Target, a bacterial DUF1834 family protein: MTNYTTKEIEDAILSALADRLGSYVKTIDSYQGQLEADLEKFPWRLPATLVMLRETSVEKATSHTYDLSLTFTVIVADRNLRGNREGRLSNVGIYRMLEDVRGALWDQDLGLDINPLTLVKEEAVLNNRQMVVFAADYQTQMVVCLG

Starting nanobody, numbered sequentially along the chain: EVQLQASGGGLVQAGGSLRLSCAASGRTSDIDSMAWFRQAPGKEREFVTAIILLFGSTSYTDSVKGRFTISRDNAKNTVYLEMNSLKPEDTAVYYCATSKSLWLSDIIRGSSYTYWGQGTQVTVSS

Predicted structure:
């Protein structure tokens, strides 16, 4: 029985993304801070996938165990080629990235003693002339023993 | 828990400008979006604008596009509403609110917001 740290699970997610998307995605990394709205300050190279823990919820299971539900957000970003209508290739690229993220994570336990990750939601969260960004929430659960 | 302090309201003539501020305190690390809503006398509260803090993405109700601008100052845990070209129909109490949602479909709905400020009155005379 293993109590994983958040970082261990996050690293497994990053490794799975690198295995599946690393041949064409320029940035695969963790994101613990806030993105700058100013693209001139944006440090990551596109296309990119970034991973952050968004939420941990806890429910007591027994006197010594707890059920943790963890929700990780995968931020998927690509450059918008000139105009979204004209840049359907860019939209096809982001949709391909989303499919590959699903292939890497959805229904996968990543070799850990956790419940397989479940895709909860995907949505475009930024779409401007320079970039398109989707967020995708993947949730897992694990039992933690404190004692 | 999050506490919100809205300020900057007042009386202004039509065509004028105001700048509202909403400062968050308490457990602000989990706030994902912040919004302004408004309520005119005898009317239901309505969405005005929101910002998703992580990305800086914004949404505006149609009646304020081009006139109102939401912005953020992460160092001060504060969002601002710059209101220009004000019209008498903008008269309302303006409320700021916070949500733990990144989703565009959620941030336009009042039910998605957990913590609410007490509001600040904006009055636009003709």
């Amino acid at each position: 029985m293993t109590n994983y740290t958040t970082k261990e699970i996050e690293d497994a997610i990053l490794s799975a993304l690198a295995d599946r998307l690393g041949s064409y995605v320029k940035t695969i990394d963790s994101y613990q801070g806030q993105l700058e709205a100013d693209l001139e300050k944006f440090p990551w190279r596109l296309p990119a996938t970034l991973v952050m823990l968004r939420e941990t919820s806890v429910e007591k299971a027994t006197s010594h165990t707890y059920d943790l539900s963890l929700t990780f957000t995968v931020i998927v970003a690509d450059r918008n080629l000139r105009g979204n209508r004209e840049g359907r290739l860019s939209n096809v690229g982001i949709y391909r990235m989303l499919e590959d993220v699903r292939g890497a994570l959805w229904d996968q336990d990543l070799g850990l003693d956790i419940n397989p990750l479940t895709l909860v939601k995907e949505e475009a969260v930024l779409n401007n002339r320079q970039m398109v960004v989707f967020a995708a929430d993947y949730q897992t659960q694990m039992v933690v023993c404190l004692g | 828990e999050v506490q919100l302090q809205a300020s900057g309201g007042g009386l202004v003539q039509a065509g004028g400008s105001l700048r509202l501020s909403c400062a968050a305190s308490g457990r602000t690390s989990d706030i994902d979006s912040m919004a302004w809503f408004r309520q005119a006398p005898g009317k239901e509260r309505e969405f005005v604008t929101a910002i998703i803090l992580l990305f800086g993405s914004t949404s505006y109700t149609d009646s304020v596009k081009g006139r109102f601008t939401i912005s953020r100052d992460n160092a001060k845990n504060t969002v601002y509403l710059e209101m220009n070209s004000l019209k008498p129909e903008d008269t309302a109490v303006y409320y700021c609110a916070t949500s733990k949602s990144l989703w565009l479909s959620d941030i336009i709905r009042g039910s998605s917001y957990t913590y609410w400020g007490q509001g600040t009155q904006v009055t636009v005379s003709s």

All structures and binding effects described here come from computation, and none has been measured.

## Step 1: Positions 53 and 54

What happens when the binder's CDR2 takes two mutations, leucine 53 to isoleucine and leucine 54 to phenylalanine? Binding is predicted to weaken sharply, so the starting design stays. Binder Leu54 originally rests against target Tyr31, while Leu53 has no consistent partner. The variant cannot be placed reliably on the target. The larger ring may fit poorly near Tyr31, but neither mutation is tested alone.

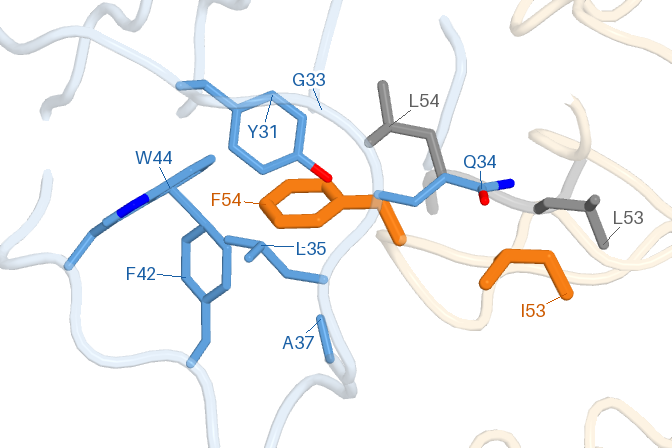
Leucine 53 to isoleucine and leucine 54 to phenylalanine, with old side chains gray, new ones orange, and target residues, including Tyr31 and Leu35, blue. Throughout, dashed lines are the polar contacts of just the one model drawn; the description keeps to bonds found in a majority of the models.

## Step 2: Positions 32 and 55

How does the binder fare with aspartate 32 to asparagine and phenylalanine 55 to leucine? The pair is expected to hurt badly and is dropped. Asp32 in CDR1 forms a salt bridge with target Arg54, and Phe55 in CDR2 lies against target Ile75 and Val125. Losing the charge, the ring or both could be responsible, though no dependable bound model remains to show which.

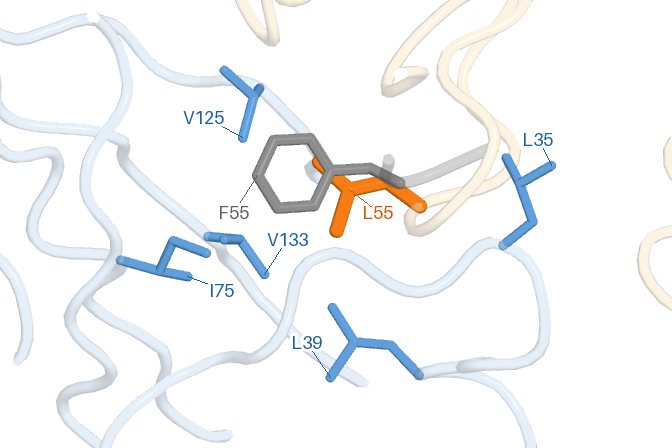
Phenylalanine 55 to leucine, with target Leu35, Ile75, Val125 and Val133.

## Step 3: Position 103

What does tryptophan 103 to phenylalanine do in the binder's CDR3? Predicted binding is about the same, and the mutation is not kept. The smaller ring retains tryptophan's contacts with target Lys121, Glu123, Ala135 and Asp137 but loses Val125. The binder also shifts, and its Leu102 leaves target Arg54. Phenylalanine seems able to cover most of this patch.

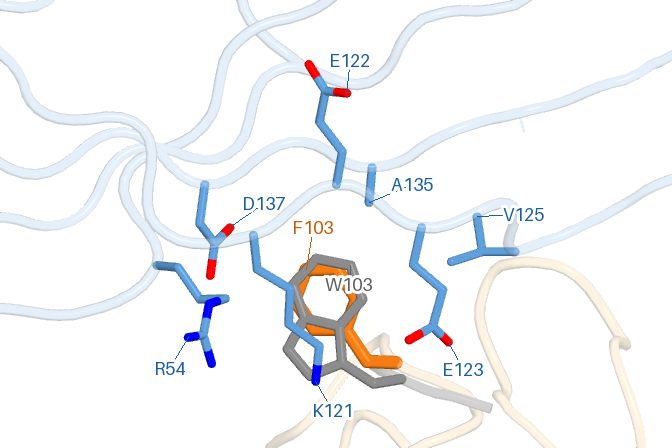
Tryptophan 103 to phenylalanine, with target Lys121, Glu123, Val125, Ala135 and Asp137.

## Step 4: Position 52

What follows from isoleucine 52 to lysine in CDR2? This mutation is predicted to weaken binding greatly and is discarded. Binder Ile52 only grazes target Val125, yet the variant has no convincing bound arrangement. So light a contact hardly explains the loss. A charge may be unwelcome beside valine, or isoleucine may support the loop's shape.

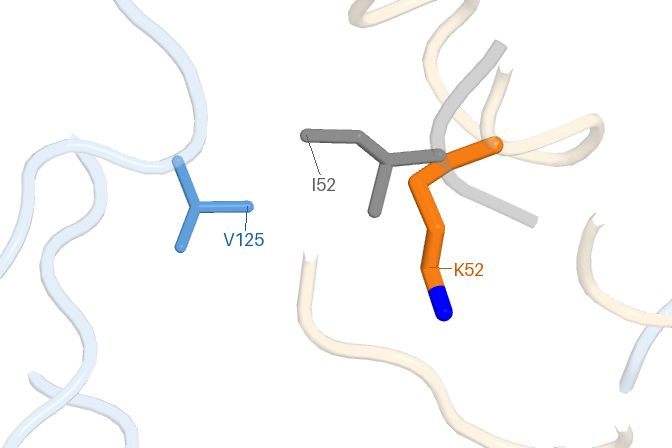
Isoleucine 52 to lysine, with target Val125.

## Step 5: Position 55

What does the binder's phenylalanine 55 to leucine do alone? It is expected to hurt severely, so Phe55 stays. The ring originally meets target Ile75 and Val125, and with leucine the binder's placement becomes uncertain. Both side chains are hydrophobic, which suggests that the ring's reach and flat face matter. This mutation could account for step 2, leaving the effect of binder Asn32 unresolved.

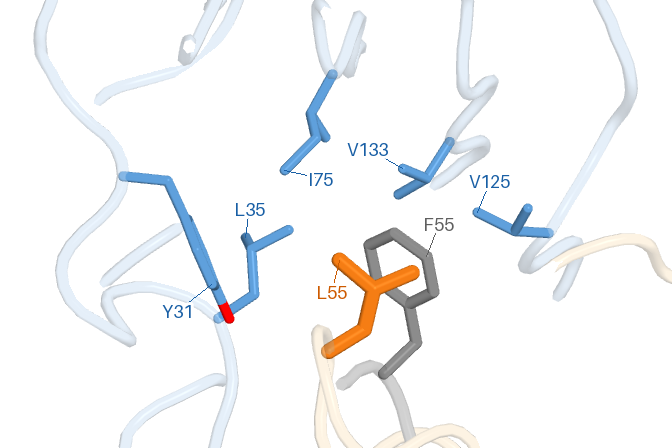
Phenylalanine 55 to leucine, with target Tyr31, Leu35, Ile75 and Val125.

## Step 6: Positions 53 and 100

How do leucine 53 to aspartate and lysine 100 to serine affect the binder? Together they are predicted to weaken binding heavily, and neither is retained. Binder Leu53 has no lasting target contact, while Lys100 hydrogen-bonds to the backbone of target Arg54. Serine might lose that bond, or aspartate might disturb CDR2, but the modelled complex is too uncertain to tell.

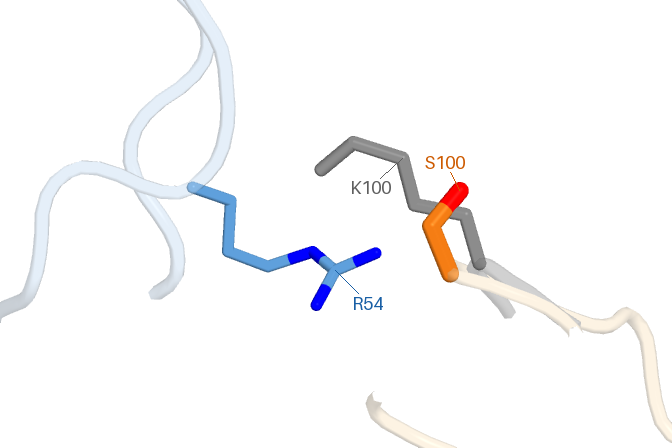
Lysine 100 to serine, with target Arg54 and the variant overlaid on the earlier design's position.

## Step 7: Position 105

What comes of serine 105 to aspartate in CDR3? It is expected to hurt, and serine remains. Binder Ser105 makes a backbone hydrogen bond with target Glu123. The variant sits differently, with Asp105 merely brushing target Asn127. Repulsion between the new carboxylate and Glu123 is a plausible cause.

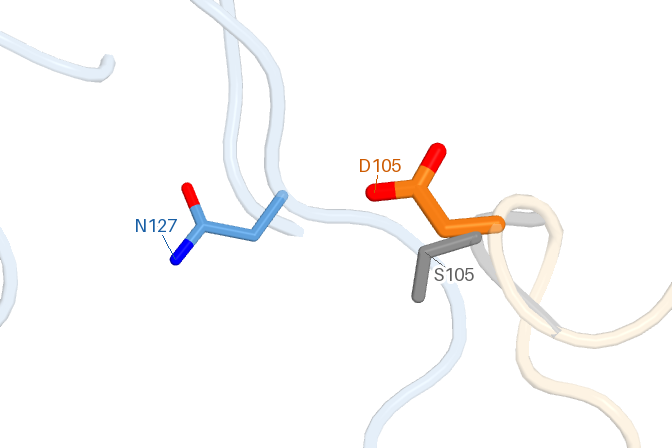
Serine 105 to aspartate, with target Asn127 and the old binder overlaid on the new position.

## Step 8: Position 101

Does serine 101 to asparagine in CDR3 make a difference? It is predicted to weaken binding markedly and is set aside. Binder Ser101 has only a glancing contact with target Arg54, and the variant yields no trustworthy complex. The contacts leave this unexplained, although the loop may need a small residue here.

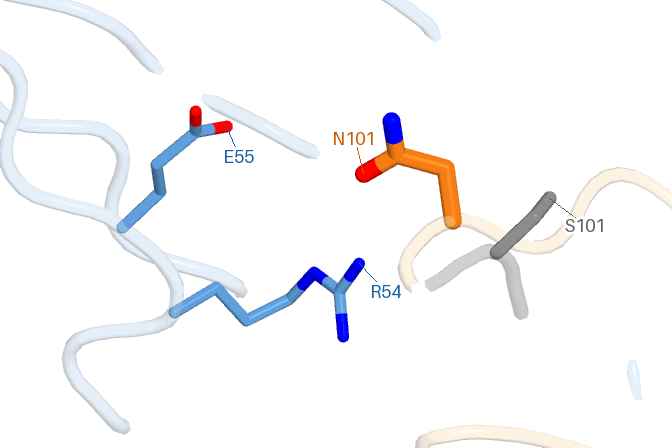
Serine 101 to asparagine, with target Arg54 and Glu55 and the variant overlaid on the earlier design's position.

## Step 9: Position 104

How does the binder respond to leucine 104 to tryptophan? Little change in binding is predicted, so the starting design remains the best design so far. Tryptophan keeps the backbone hydrogen bond to target Glu123 but gives up leucine's packing against Val125. Binder Phe55 and Ser57 gain contact with target Leu126, while binder Ser105 loses its backbone bond to Glu123. These gains and losses may cancel.

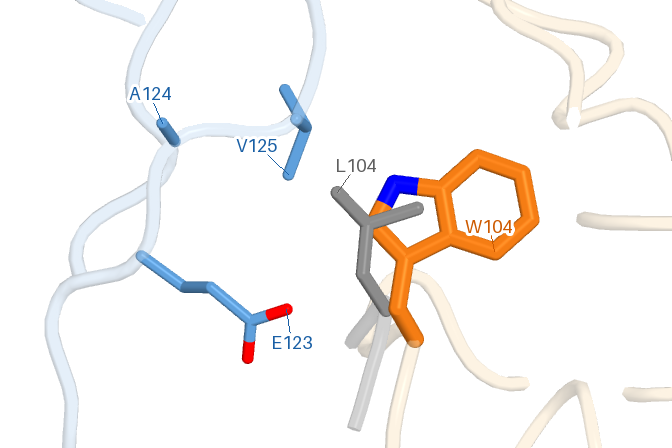
Leucine 104 to tryptophan, with target Glu123, Ala124 and Val125.

## Step 10: Positions 56 and 102

What if the binder carries glycine 56 to serine and leucine 102 to serine? The combination is expected to hurt greatly and is rejected. Beforehand, Gly56 skims target Ala37 and Leu102 leans on target Arg54; afterwards, no clear binding mode emerges. Serine offers less nonpolar surface to arginine's long side chain, and replacing glycine could strain CDR2. Either may contribute.

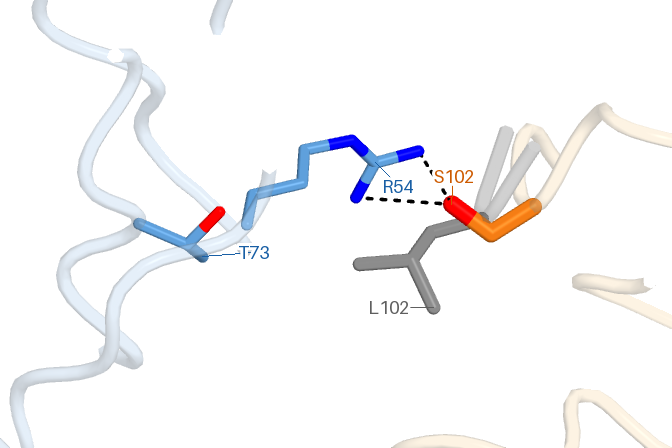
Leucine 102 to serine, with target Arg54 and Thr73.

## Step 11: Positions 57, 102 and 105

What do serine 57 to threonine, leucine 102 to proline and serine 105 to lysine do to the binder? They are predicted to weaken binding steeply, and none goes forward. Originally, Ser57 hydrogen-bonds to the backbone of target Val125, Leu102 lies against target Arg54, and Ser105 makes its backbone bond with target Glu123. The variant's contacts cannot be read reliably. Proline might distort CDR3, but its effect is not isolated.

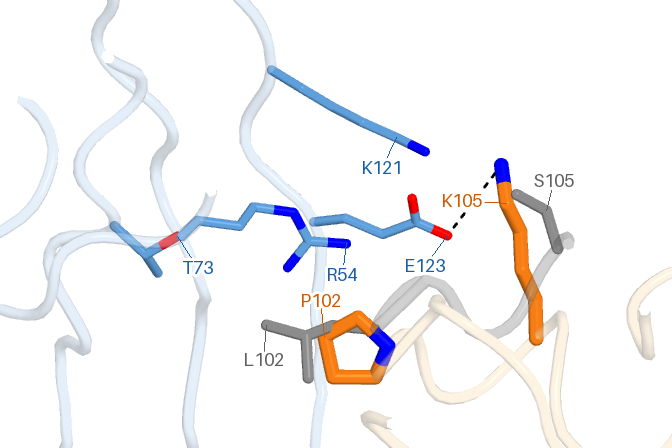
Leucine 102 to proline and serine 105 to lysine, with target Arg54, Lys121 and Glu123.

## Step 12: Positions 54 and 110

How does the binder fare with leucine 54 to isoleucine and glycine 110 to glutamate? The pair is expected to help, and this becomes the best design so far. Binder Ile54 keeps leucine's contact with target Tyr31 and also reaches target Met52. Binder position 110 has no consistent partner before or after. Isoleucine's branching may suit this hydrophobic patch, although an indirect contribution from glutamate is possible.

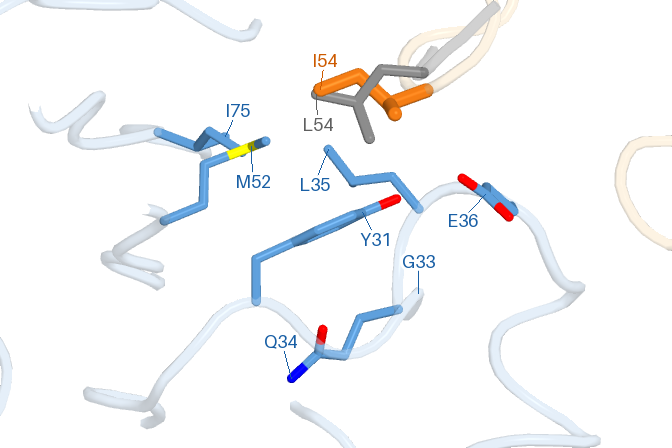
Leucine 54 to isoleucine, with target Tyr31, Leu35, Glu36 and Met52.

## Step 13: Positions 54, 103 and 112

What results from isoleucine 54 to leucine, tryptophan 103 to phenylalanine and serine 112 to glutamate in the binder? Predicted binding stays roughly level, and the set is not adopted. Leu54 still meets target Tyr31 but trades target Met52 for Leu35, which binder Phe55 stops touching. Phe103 keeps the ring's contacts except target Val125, and binder position 112 remains without a steady partner. A level result can conceal opposing effects.

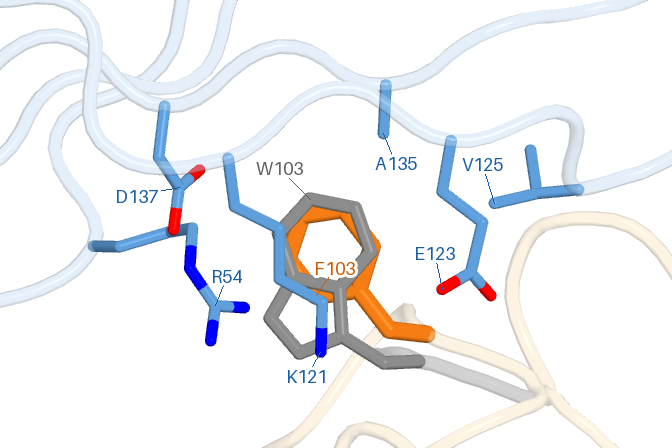
Tryptophan 103 to phenylalanine, with target Lys121, Glu123, Val125, Ala135 and Asp137.

## Step 14: Position 103

What does tryptophan 103 to phenylalanine do alone, now that the binder has Ile54 and Glu110? It is predicted to strengthen binding and joins the best design so far. The ring still lies against target Lys121, Glu123, Ala135 and Asp137, while both it and binder Leu104 lose target Val125. Those losses do not explain the gain. The same mutation is neutral in step 3, so its value appears to depend on the surrounding sequence, and its companions in step 13 may offset it.

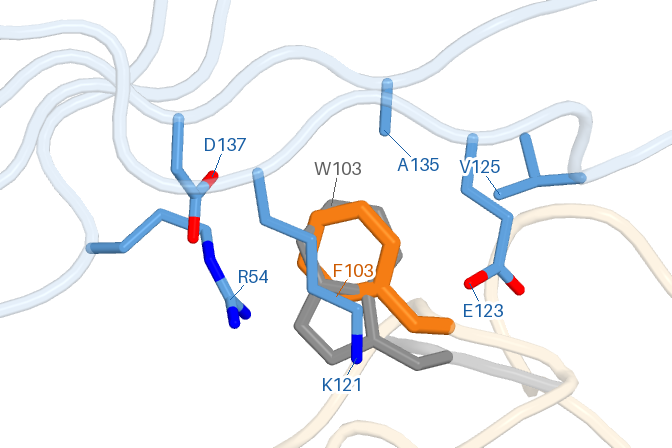
Tryptophan 103 to phenylalanine, with target Arg54, Lys121, Glu123, Val125, Ala135 and Asp137.

## Step 15: Positions 33, 99 and 104

How do serine 33 to alanine, serine 99 to alanine and leucine 104 to isoleucine affect the binder? They are expected to help, and all three are carried forward. Ile104 preserves the backbone hydrogen bond to target Glu123 and restores packing against target Val125. Isoleucine favors an extended backbone, which may suit bonding to a target strand. Binder positions 33 and 99 make no regular target contact either way, but the alanines could influence loop shape, so the credit cannot be assigned.

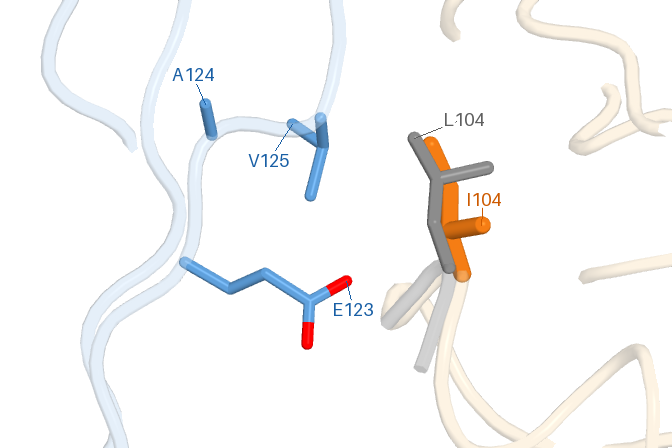
Leucine 104 to isoleucine, with target Glu123, Ala124 and Val125.

## Step 16: Positions 103 and 104

What happens with phenylalanine 103 to leucine and isoleucine 104 to proline in CDR3? Binding is predicted to weaken sharply, and both are dropped. Leu103 loses the ring's contact with target Lys121. Pro104 touches target Glu123 and Val125 but lacks the backbone hydrogen bond, probably because proline has no amide hydrogen to donate. The binder shifts: its Asp106 replaces Asp32 in the salt bridge with target Arg54, and its Phe55 leaves target Leu35. Either mutation could drive this rearrangement.

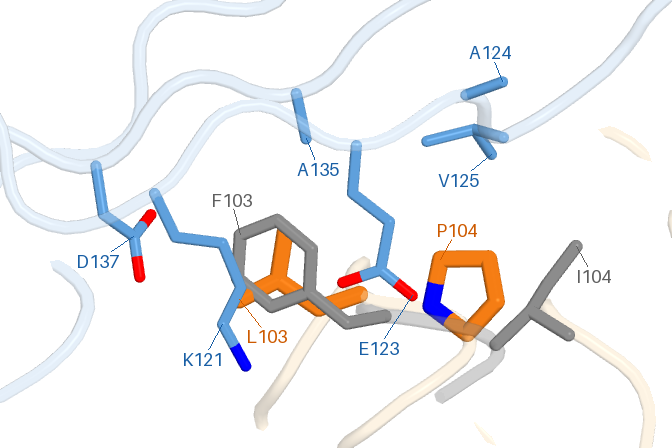
Phenylalanine 103 to leucine and isoleucine 104 to proline, with target Lys121, Glu123, Val125, Ala135 and Asp137.

## The design and its target

The best design overall comes from step 15: EVQLQASGGGLVQAGGSLRLSCAASGRTSDIDAMAWFRQAPGKEREFVTAIILIFGSTSYTDSVKGRFTISRDNAKNTVYLEMNSLKPEDTAVYYCATAKSLFISDIIRESSYTYWGQGTQVTVSS

It carries Ala33, Ile54, Ala99, Phe103, Ile104 and Glu110 as its changes. It is predicted to bind far more strongly than the starting nanobody, with moderate confidence in the modelled interface.

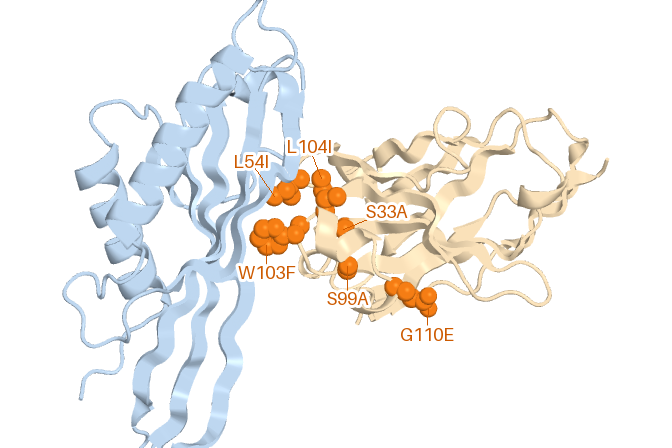
The whole final complex, with the target pale blue, the binder pale orange, and side chains that differ from the start as orange spheres.

The predictions favor a hydrophobic CDR2. Binder Ile54 ends up against target Tyr31 and Glu36, and the aromatic Phe55 covers target Leu35, Ile75, Val125, Leu126 and Val133. Nearby, the small polar Ser57 hydrogen-bonds to the backbone of target Val125.

In CDR3, they favor an aromatic ring at 103, preferably phenylalanine in this sequence, over target Lys121, Glu123, Ala135 and Asp137. Next come a branched hydrophobic Ile104 and a small, neutral Ser105, both making backbone bonds with target Glu123. Acidic binder residues pair with the target's positive charges, Asp106 with Lys121 and CDR1's Asp32 with Arg54, against which binder Leu102 also rests. Binder Lys100 makes a backbone bond with Arg54 but brings a like charge close to it, as binder Arg109 does with Lys121; no step shows a benefit from removing either charge.

The predictions argue against lysine at binder position 52, leucine at 55, asparagine at 101 and aspartate at 105. Proline at 102 or 104 also looks risky, though it is tested only alongside other mutations.